Student: The target is a bacterial acylphosphatase: MLKKQFVVYGIVQGVGFRYFTWKKATEIGLNGIVKNQRDGSVYILAEGSASQIDSFRDWLSHGPPSARVDRVEENDYSGTHSFGLFSVEH

The starting nanobody, with each chain numbered sequentially, is: QVQLVESGGGLVQAGGSLRLSCAASGFTLSDSLVYWYRQAPGKEREWVAAINFFVLRIRYADSVKGRFTISRDNAKNTVYLQMNSLKPEDTAVYYCNVQYFDSSGVYYEYWGQGTQVTVSA

Predicted starting complex, target first:
């Protein structure tokens, strides 16, 4: 299982981005979270197989039609967060 | 009006069992993600079990795996947490948490008031 974090920049808050991210991640079978950040970006923790993470990364590069994704920063997650089923946080 | 009502808490000796219930009204659980959380005195709230009704996935925290079982009764619109082989470390207030998106994609999150579980040595 890989653990990745993503920060998504663009027009990504107030446009249903968290809902579509939650739906997509759940469909793929990832564990983790999505939450809005104070700077207007969206933060995502994702845990899954390499193929699940690859599918999710590909989707994140475009996002839902209601959003404009300008940039995605991806890094390995080395923290100790106990990953539940994919959920929305605030 | 959405309501979540937890029940089934109490005082039990170590090694004993309890079954918690979370009865939902105002929506059907078949459209939601349900967590059981707990919070011990002086500690942060932590999840212990979760069920996603969309894809029928269940997950447990490592500390309760093999001892706790989450289940549902669709006819009663209720989620259960069966807690076996209880330990003093399981002493906490247990909360039901529901995450729900409506047909327009609007996010809702609801918490119950909690039910106390106390496990004596």
């Amino acid at each position: 299982m890989l653990k990745k974090q993503f920060v998504v920049y663009g027009i990504v808050q107030g446009v249903g981005f968290r809902y579509f991210t939650w739906k997509k991640a759940t469909e793929i079978g990832l564990n983790g979270i999505v939450k809005n950040q104070r700077d207007g970006s969206v933060y995502i923790l994702a845990e899954g197989s390499a193929s699940q993470i690859d599918s999710f990364r590909d989707w994140l590069s475009h996002g839902p039609p209601s959003a404009r994704v300008d940039r995605v920063e991806e890094n390995d997650y080395s923290g100790t967060h106990s990953f539940g089923l994919f959920s929305v946080e605030h | 009006q959405v309501q979540l009502v937890e029940s089934g808490g109490g005082l039990v000796q170590a090694g004993g069992s309890l079954r918690l219930s979370c009865a939902a009204s105002g929506f059907t659980l078949s459209d939601s993600l349900v967590y059981w959380y707990r919070q011990a005195p002086g500690k942060e709230r932590e999840w212990v079990a979760a069920i996603n009704f969309f894809v029928l996935r269940i997950r447990y925290a490592d500390s309760v795996k093999g001892r706790f079982t989450i289940s549902r009764d669709n006819a009663k619109n209720t989620v259960y947490l069966q807690m076996n082989s209880l330990k003093p470390e399981d002493t906490a207030v247990y909360y039901c948490n529901v995450q729900y998106f409506d047909s327009s994609g609007v996010y809702y999150e609801y918490w119950g008031q909690g039910t106390q579980v106390t496990v004596s040595a």

All structures and binding effects here are computed predictions, not measurements.

What does Arg57Thr do to the binder?

Tutor: It is computed to be strongly unfavorable. In CDR2, Arg57 hydrogen-bonds to the target's Asn31 and Gly29 backbone while lying against Leu85. Threonine is probably too short to span these partners, and the mutant has no reliably predicted binding mode. The starting design remains the parent.

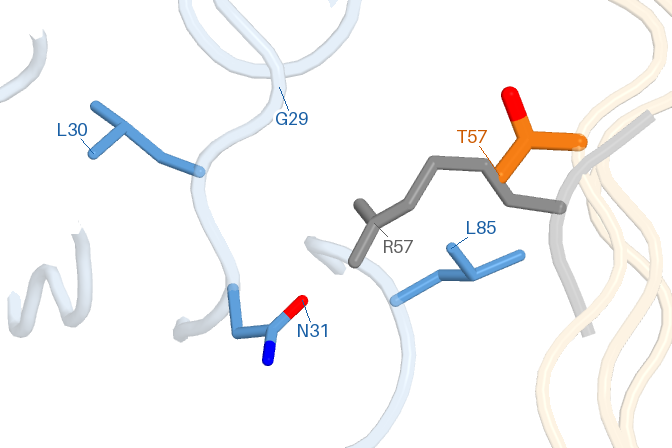
Arg57Thr, with the old side chain gray, the new one orange, and target Gly29, Leu30, Asn31 and Leu85 blue. In every panel, a dashed line is a polar contact in that particular model; the text follows the consensus of the predictions, so the two can differ.

Student: What about Tyr35Gln in CDR1?

Tutor: It is about level with the parent, which stays. Tyr35 rests on target Gly84 and hydrogen-bonds to the Leu85 backbone, whereas glutamine only grazes Ser87. Binder Trp47 also loses some contact, but gains elsewhere, including binder Phe54 against target Glu27, may compensate.

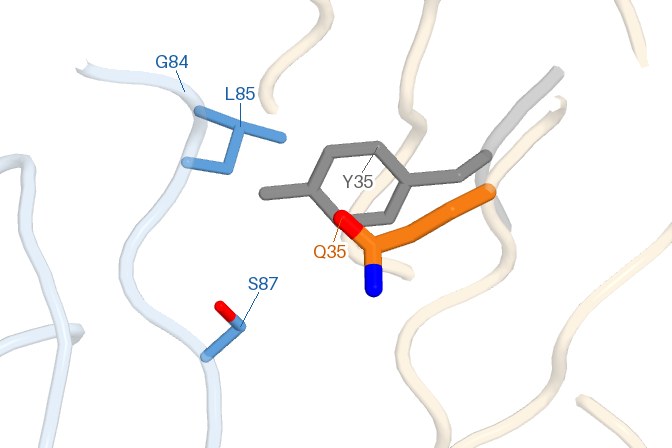
Tyr35Gln beside target Gly84, Leu85 and Ser87.

Student: And Arg59His in CDR2?

Tutor: That mutant is far inferior by the score. Arg59 forms a salt bridge with target Glu47, hydrogen-bonds to the Phe83 backbone and touches Asn31 and Leu85. With histidine, no dependable complex emerges, plausibly because it is shorter and mostly uncharged.

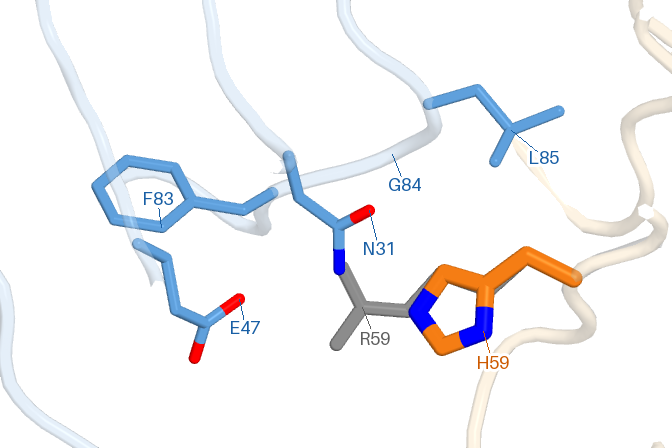
Arg59His near target Asn31, Glu47, Phe83 and Leu85.

Student: How does Tyr35Phe fare?

Tutor: It is computed to be very unfavorable, leaving the nanobody's placement uncertain. Phenylalanine keeps the ring but lacks the hydroxyl that bonds to the target's Leu85 backbone. Since glutamine is tolerated without that bond, the position may need a polar group more than that particular interaction.

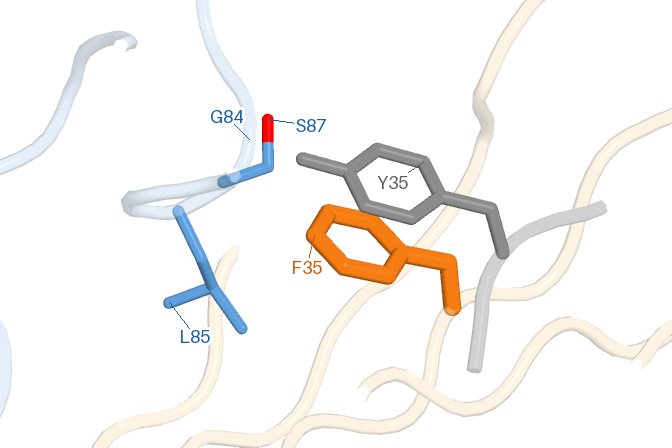
Tyr35Phe with target Gly84, Leu85 and Ser87.

Student: What happens with Arg59Thr + Phe101Glu?

Tutor: The pair is much inferior by the score, with no trustworthy docking. It removes the arginine that pairs with target Glu47 and puts a charge where CDR3's Phe101 meets target Tyr19, Trp22 and Val88. Either could hurt, and their effects cannot be separated here.

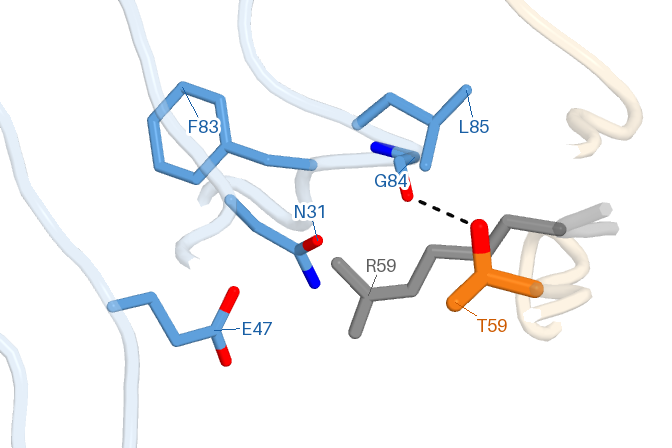
Arg59Thr near target Asn31, Glu47, Phe83 and Leu85.

Student: And Arg59Glu alone?

Tutor: This is computed to be strongly unfavorable too, and no convincing complex forms in the model. A negative side chain replaces the positive partner of target Glu47, so attraction probably becomes repulsion.

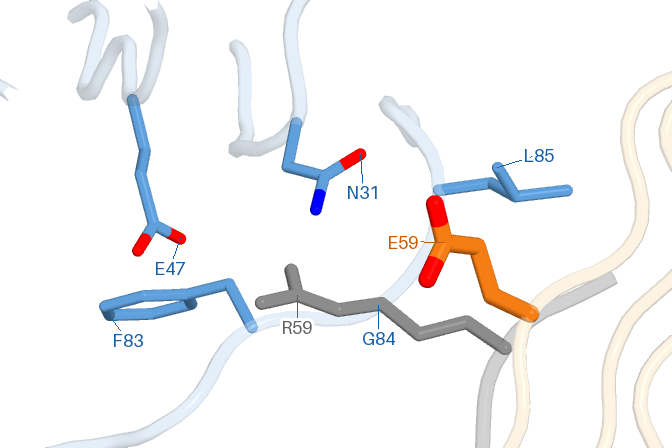
Arg59Glu beside target Asn31, Glu47, Phe83 and Leu85.

Student: What comes of Phe54Glu + Gly105Tyr?

Tutor: The mutant is superior by the score and becomes the parent. In CDR2, Phe54 has no consistent partner, while glutamate forms a salt bridge with Lys23 on the target's helix. In CDR3, Gly105 only brushes target Tyr19, while tyrosine lies against both Tyr19 and Phe20. Binder Tyr107 also gains a hydrogen bond to the target's Val88 backbone. Charge pairing and aromatic packing both look useful, but this mutant cannot divide the credit.

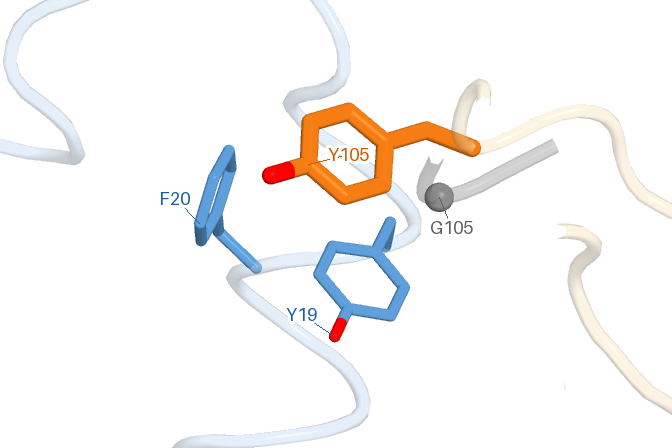
Gly105Tyr with target Tyr19 and Phe20.

Student: Does Asp31Asn in the binder's CDR1 matter?

Tutor: It is computed to be roughly neutral and is not kept. Aspartate has no lasting target contact, and asparagine scarcely reaches target Trp22, so the position seems peripheral. Binder Tyr107 loses its backbone bond without evident cost.

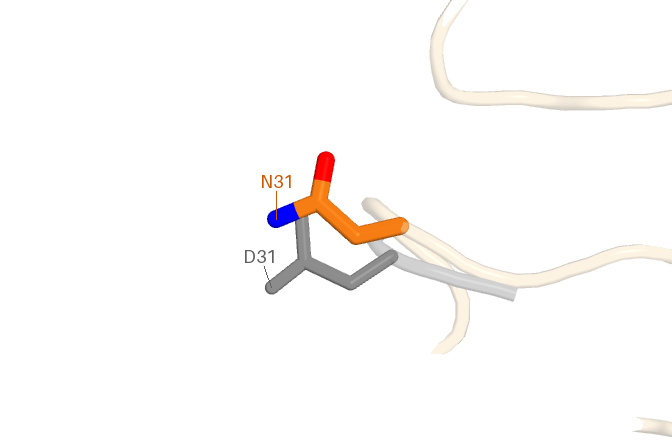
Asp31Asn, with no target residue close enough to draw.

Student: What does Arg59Glu do in this parent?

Tutor: It is inferior by the score, though less severely than before. Glutamate still touches target Leu85 but loses the Glu47 salt bridge and the bonds to the Phe83 and Gly84 backbone. Binder Tyr107's backbone bond also goes. The contacts at binder positions 54 and 105 may now hold the modelled complex together.

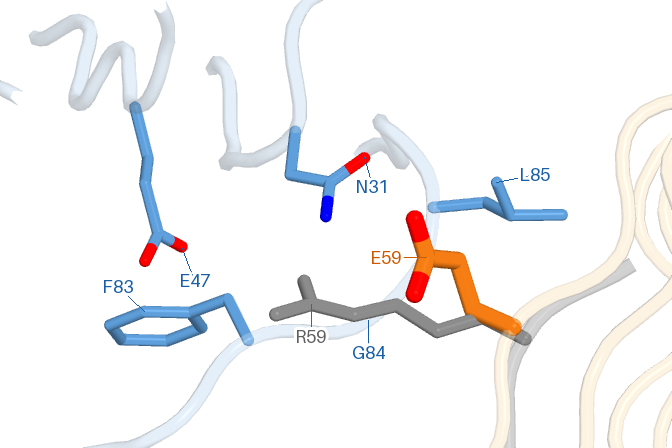
Arg59Glu among target Asn31, Glu47, Phe83, Gly84 and Leu85.

Student: How about Glu54Trp?

Tutor: The two are about equal by the score, so Glu54 stays. Tryptophan gives up the salt bridge but spreads over target Trp22, Lys23, Thr26 and Glu27. Broad packing on the helix apparently substitutes for one charge pair.

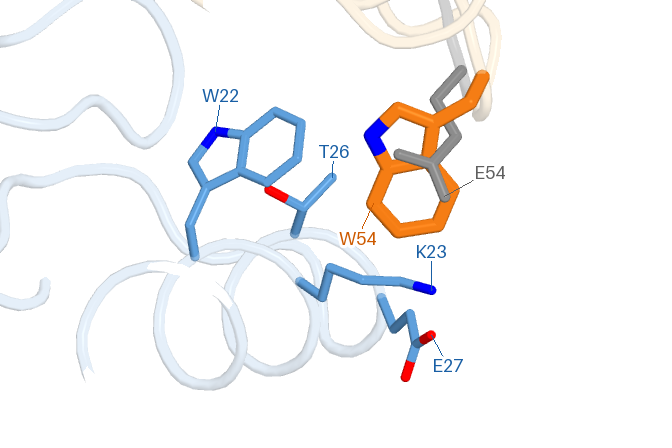
Glu54Trp beside target Trp22, Lys23, Thr26 and Glu27.

Student: And Leu33Val in CDR1?

Tutor: That change is computed to be unfavorable. Leucine sits against target Leu85 and Ser87, while valine meets Trp22 instead, and binder Gln99 loses its hydrogen bond to the target's Val88 backbone. Both side chains are hydrophobic, so reach and shape probably make the difference.

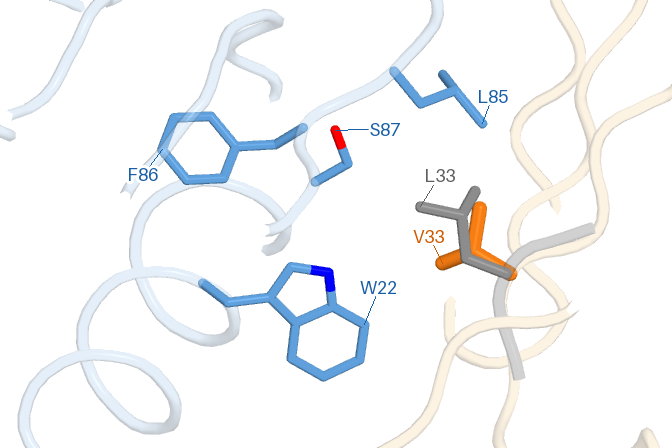
Leu33Val with target Trp22, Leu85, Phe86 and Ser87.

Student: What is the effect of Arg57Trp?

Tutor: By the score it is far inferior, and the nanobody cannot be placed with confidence. A bulky, rigid ring presumably cannot reproduce arginine's hydrogen bonds to target Gly29 and Asn31.

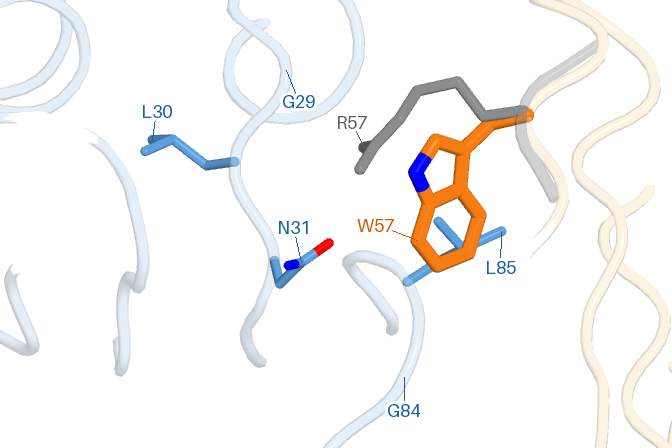
Arg57Trp laid onto the parent's pose, near target Gly29, Asn31 and Leu85.

Student: And Arg57Leu?

Tutor: It is computed to be unfavorable, though the drop is smaller. Leucine keeps the contact with target Leu85 but loses the bonds to Gly29 and Asn31. Binder Arg59 picks up a bond to that asparagine, while Tyr107 loses its backbone bond. Together, the replacements at 57 suggest that arginine supplies both a flexible stalk for packing and a distant polar tip.

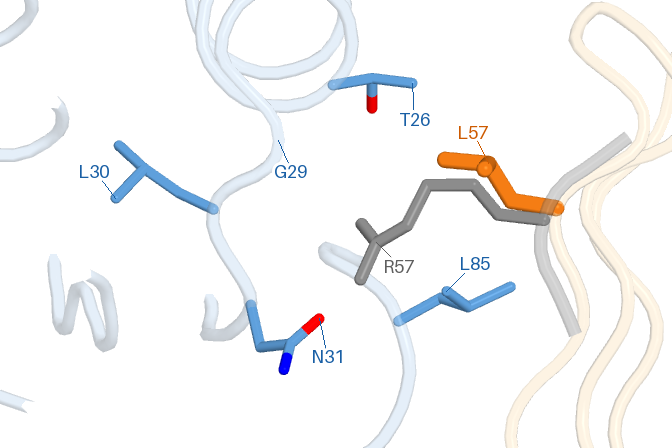
Arg57Leu near target Thr26, Gly29, Asn31 and Leu85.

Student: What does Tyr107His do in CDR3?

Tutor: It is computed to be favorable and is carried forward. Tyrosine touches target Val88 and bonds to its backbone. Histidine stays against Val88 but trades that bond for packing and a hydrogen bond with target His90. The smaller polar ring may fit this end of the strand better.

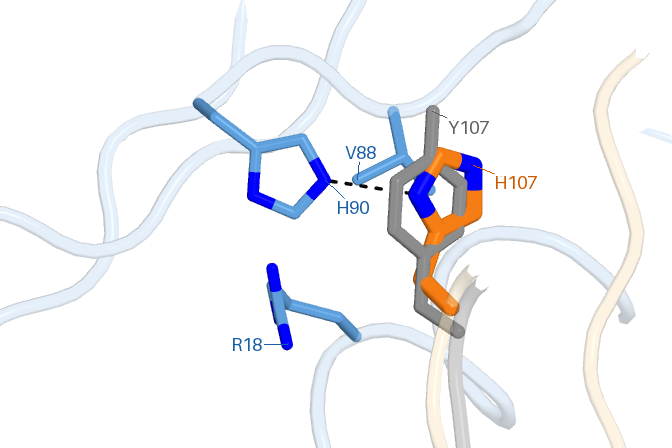
Tyr107His with target Arg18, Val88 and His90.

Student: What about the reversion Tyr105Gly?

Tutor: The mutant is inferior by the score, so tyrosine stays. Its ring covers target Gly16, Tyr19 and Phe20, whereas glycine hardly meets Tyr19. This isolates position 105 and supports a contribution from its packing, without telling us how much Glu54 adds.

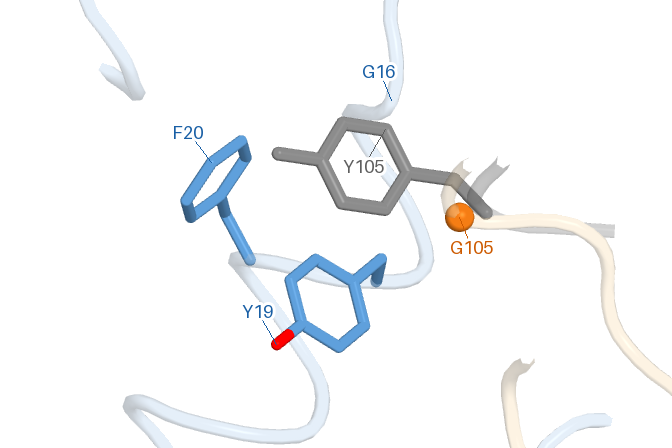
Tyr105Gly beside target Gly16, Tyr19 and Phe20.

Student: And Val106Ile next door?

Tutor: It is essentially unchanged by the score and is not adopted. Neither side chain engages the target steadily, although both of its CDR3 neighbors do.

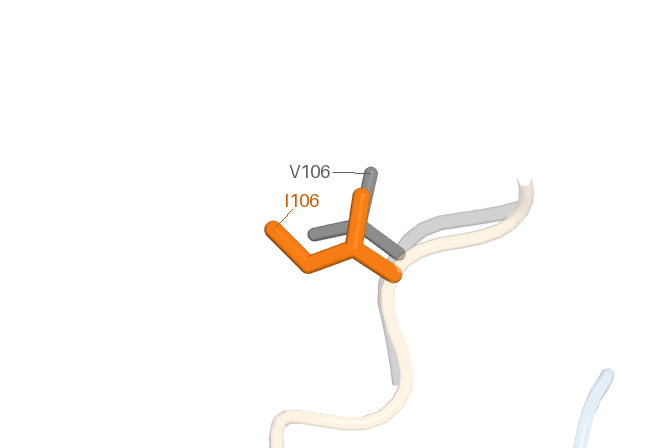
Val106Ile, with no target residue near enough to show.

Student: How does Asn52Ser in CDR2 turn out?

Tutor: It is superior by the score and becomes the parent. Its own contacts do not explain why: asparagine skims target Trp22, Thr26 and Leu85, and serine skims only the latter two. Elsewhere, binder Phe53 settles against target Trp22 and Lys23, and binder Tyr35 gains a hydrogen bond to target Ser87. Binder Trp47 loses its bond to the target's Ser82 backbone, and Val55 leaves target Thr26. The smaller residue may let the loop seat differently.

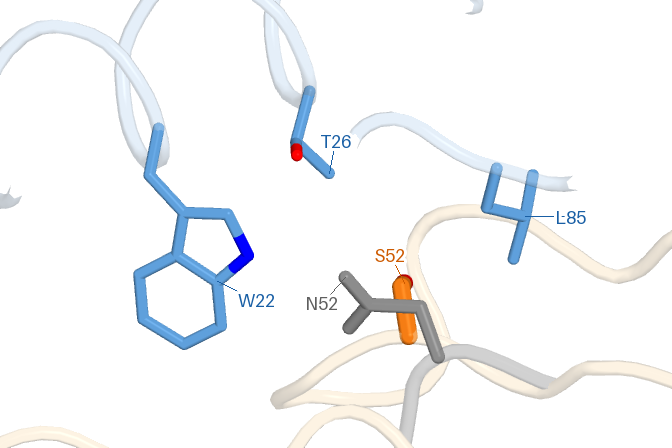
Asn52Ser near target Trp22, Thr26 and Leu85.

Student: Which design is best overall?

Tutor: The one carrying Asn52Ser + Phe54Glu + Gly105Tyr + Tyr107His. It is far superior to the start by the score, and its interface is confidently predicted. Its sequence is: QVQLVESGGGLVQAGGSLRLSCAASGFTLSDSLVYWYRQAPGKEREWVAAISFEVLRIRYADSVKGRFTISRDNAKNTVYLQMNSLKPEDTAVYYCNVQYFDSSYVHYEYWGQGTQVTVSA

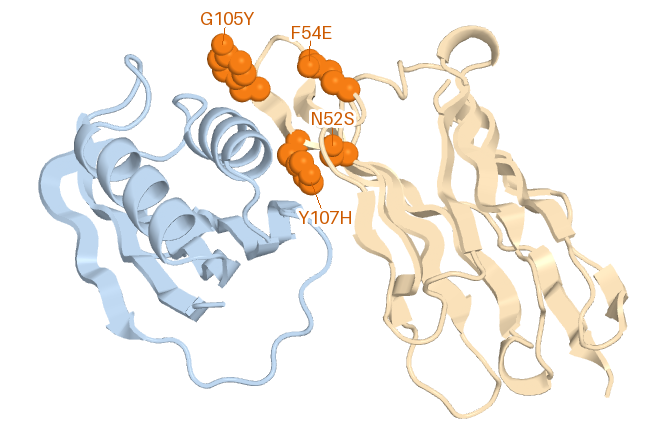
The final complex, with the target pale blue, the binder pale orange and the side chains that differ from the start as orange spheres.

Student: So what does this target want from a binder?

Tutor: The predictions favor arginines at binder positions 57 and 59, one bonding to target Gly29 and Asn31, the other to Glu47 and the Phe83 and Gly84 backbone. Around target Leu85, they favor leucine's reach at binder position 33 and a polar group at 35. Along the target's helix, they favor tyrosine at 105 and accept glutamate or tryptophan at 54. Binder Phe53 and Phe101 also lie there, though neither is tested alone. Serine is preferred to asparagine at 52, and histidine to tyrosine at 107, facing target His90.

They argue against replacing either arginine, placing an acid opposite target Glu47, leaving a nonpolar ring at 35, shortening Leu33 or stripping the side chain from 105.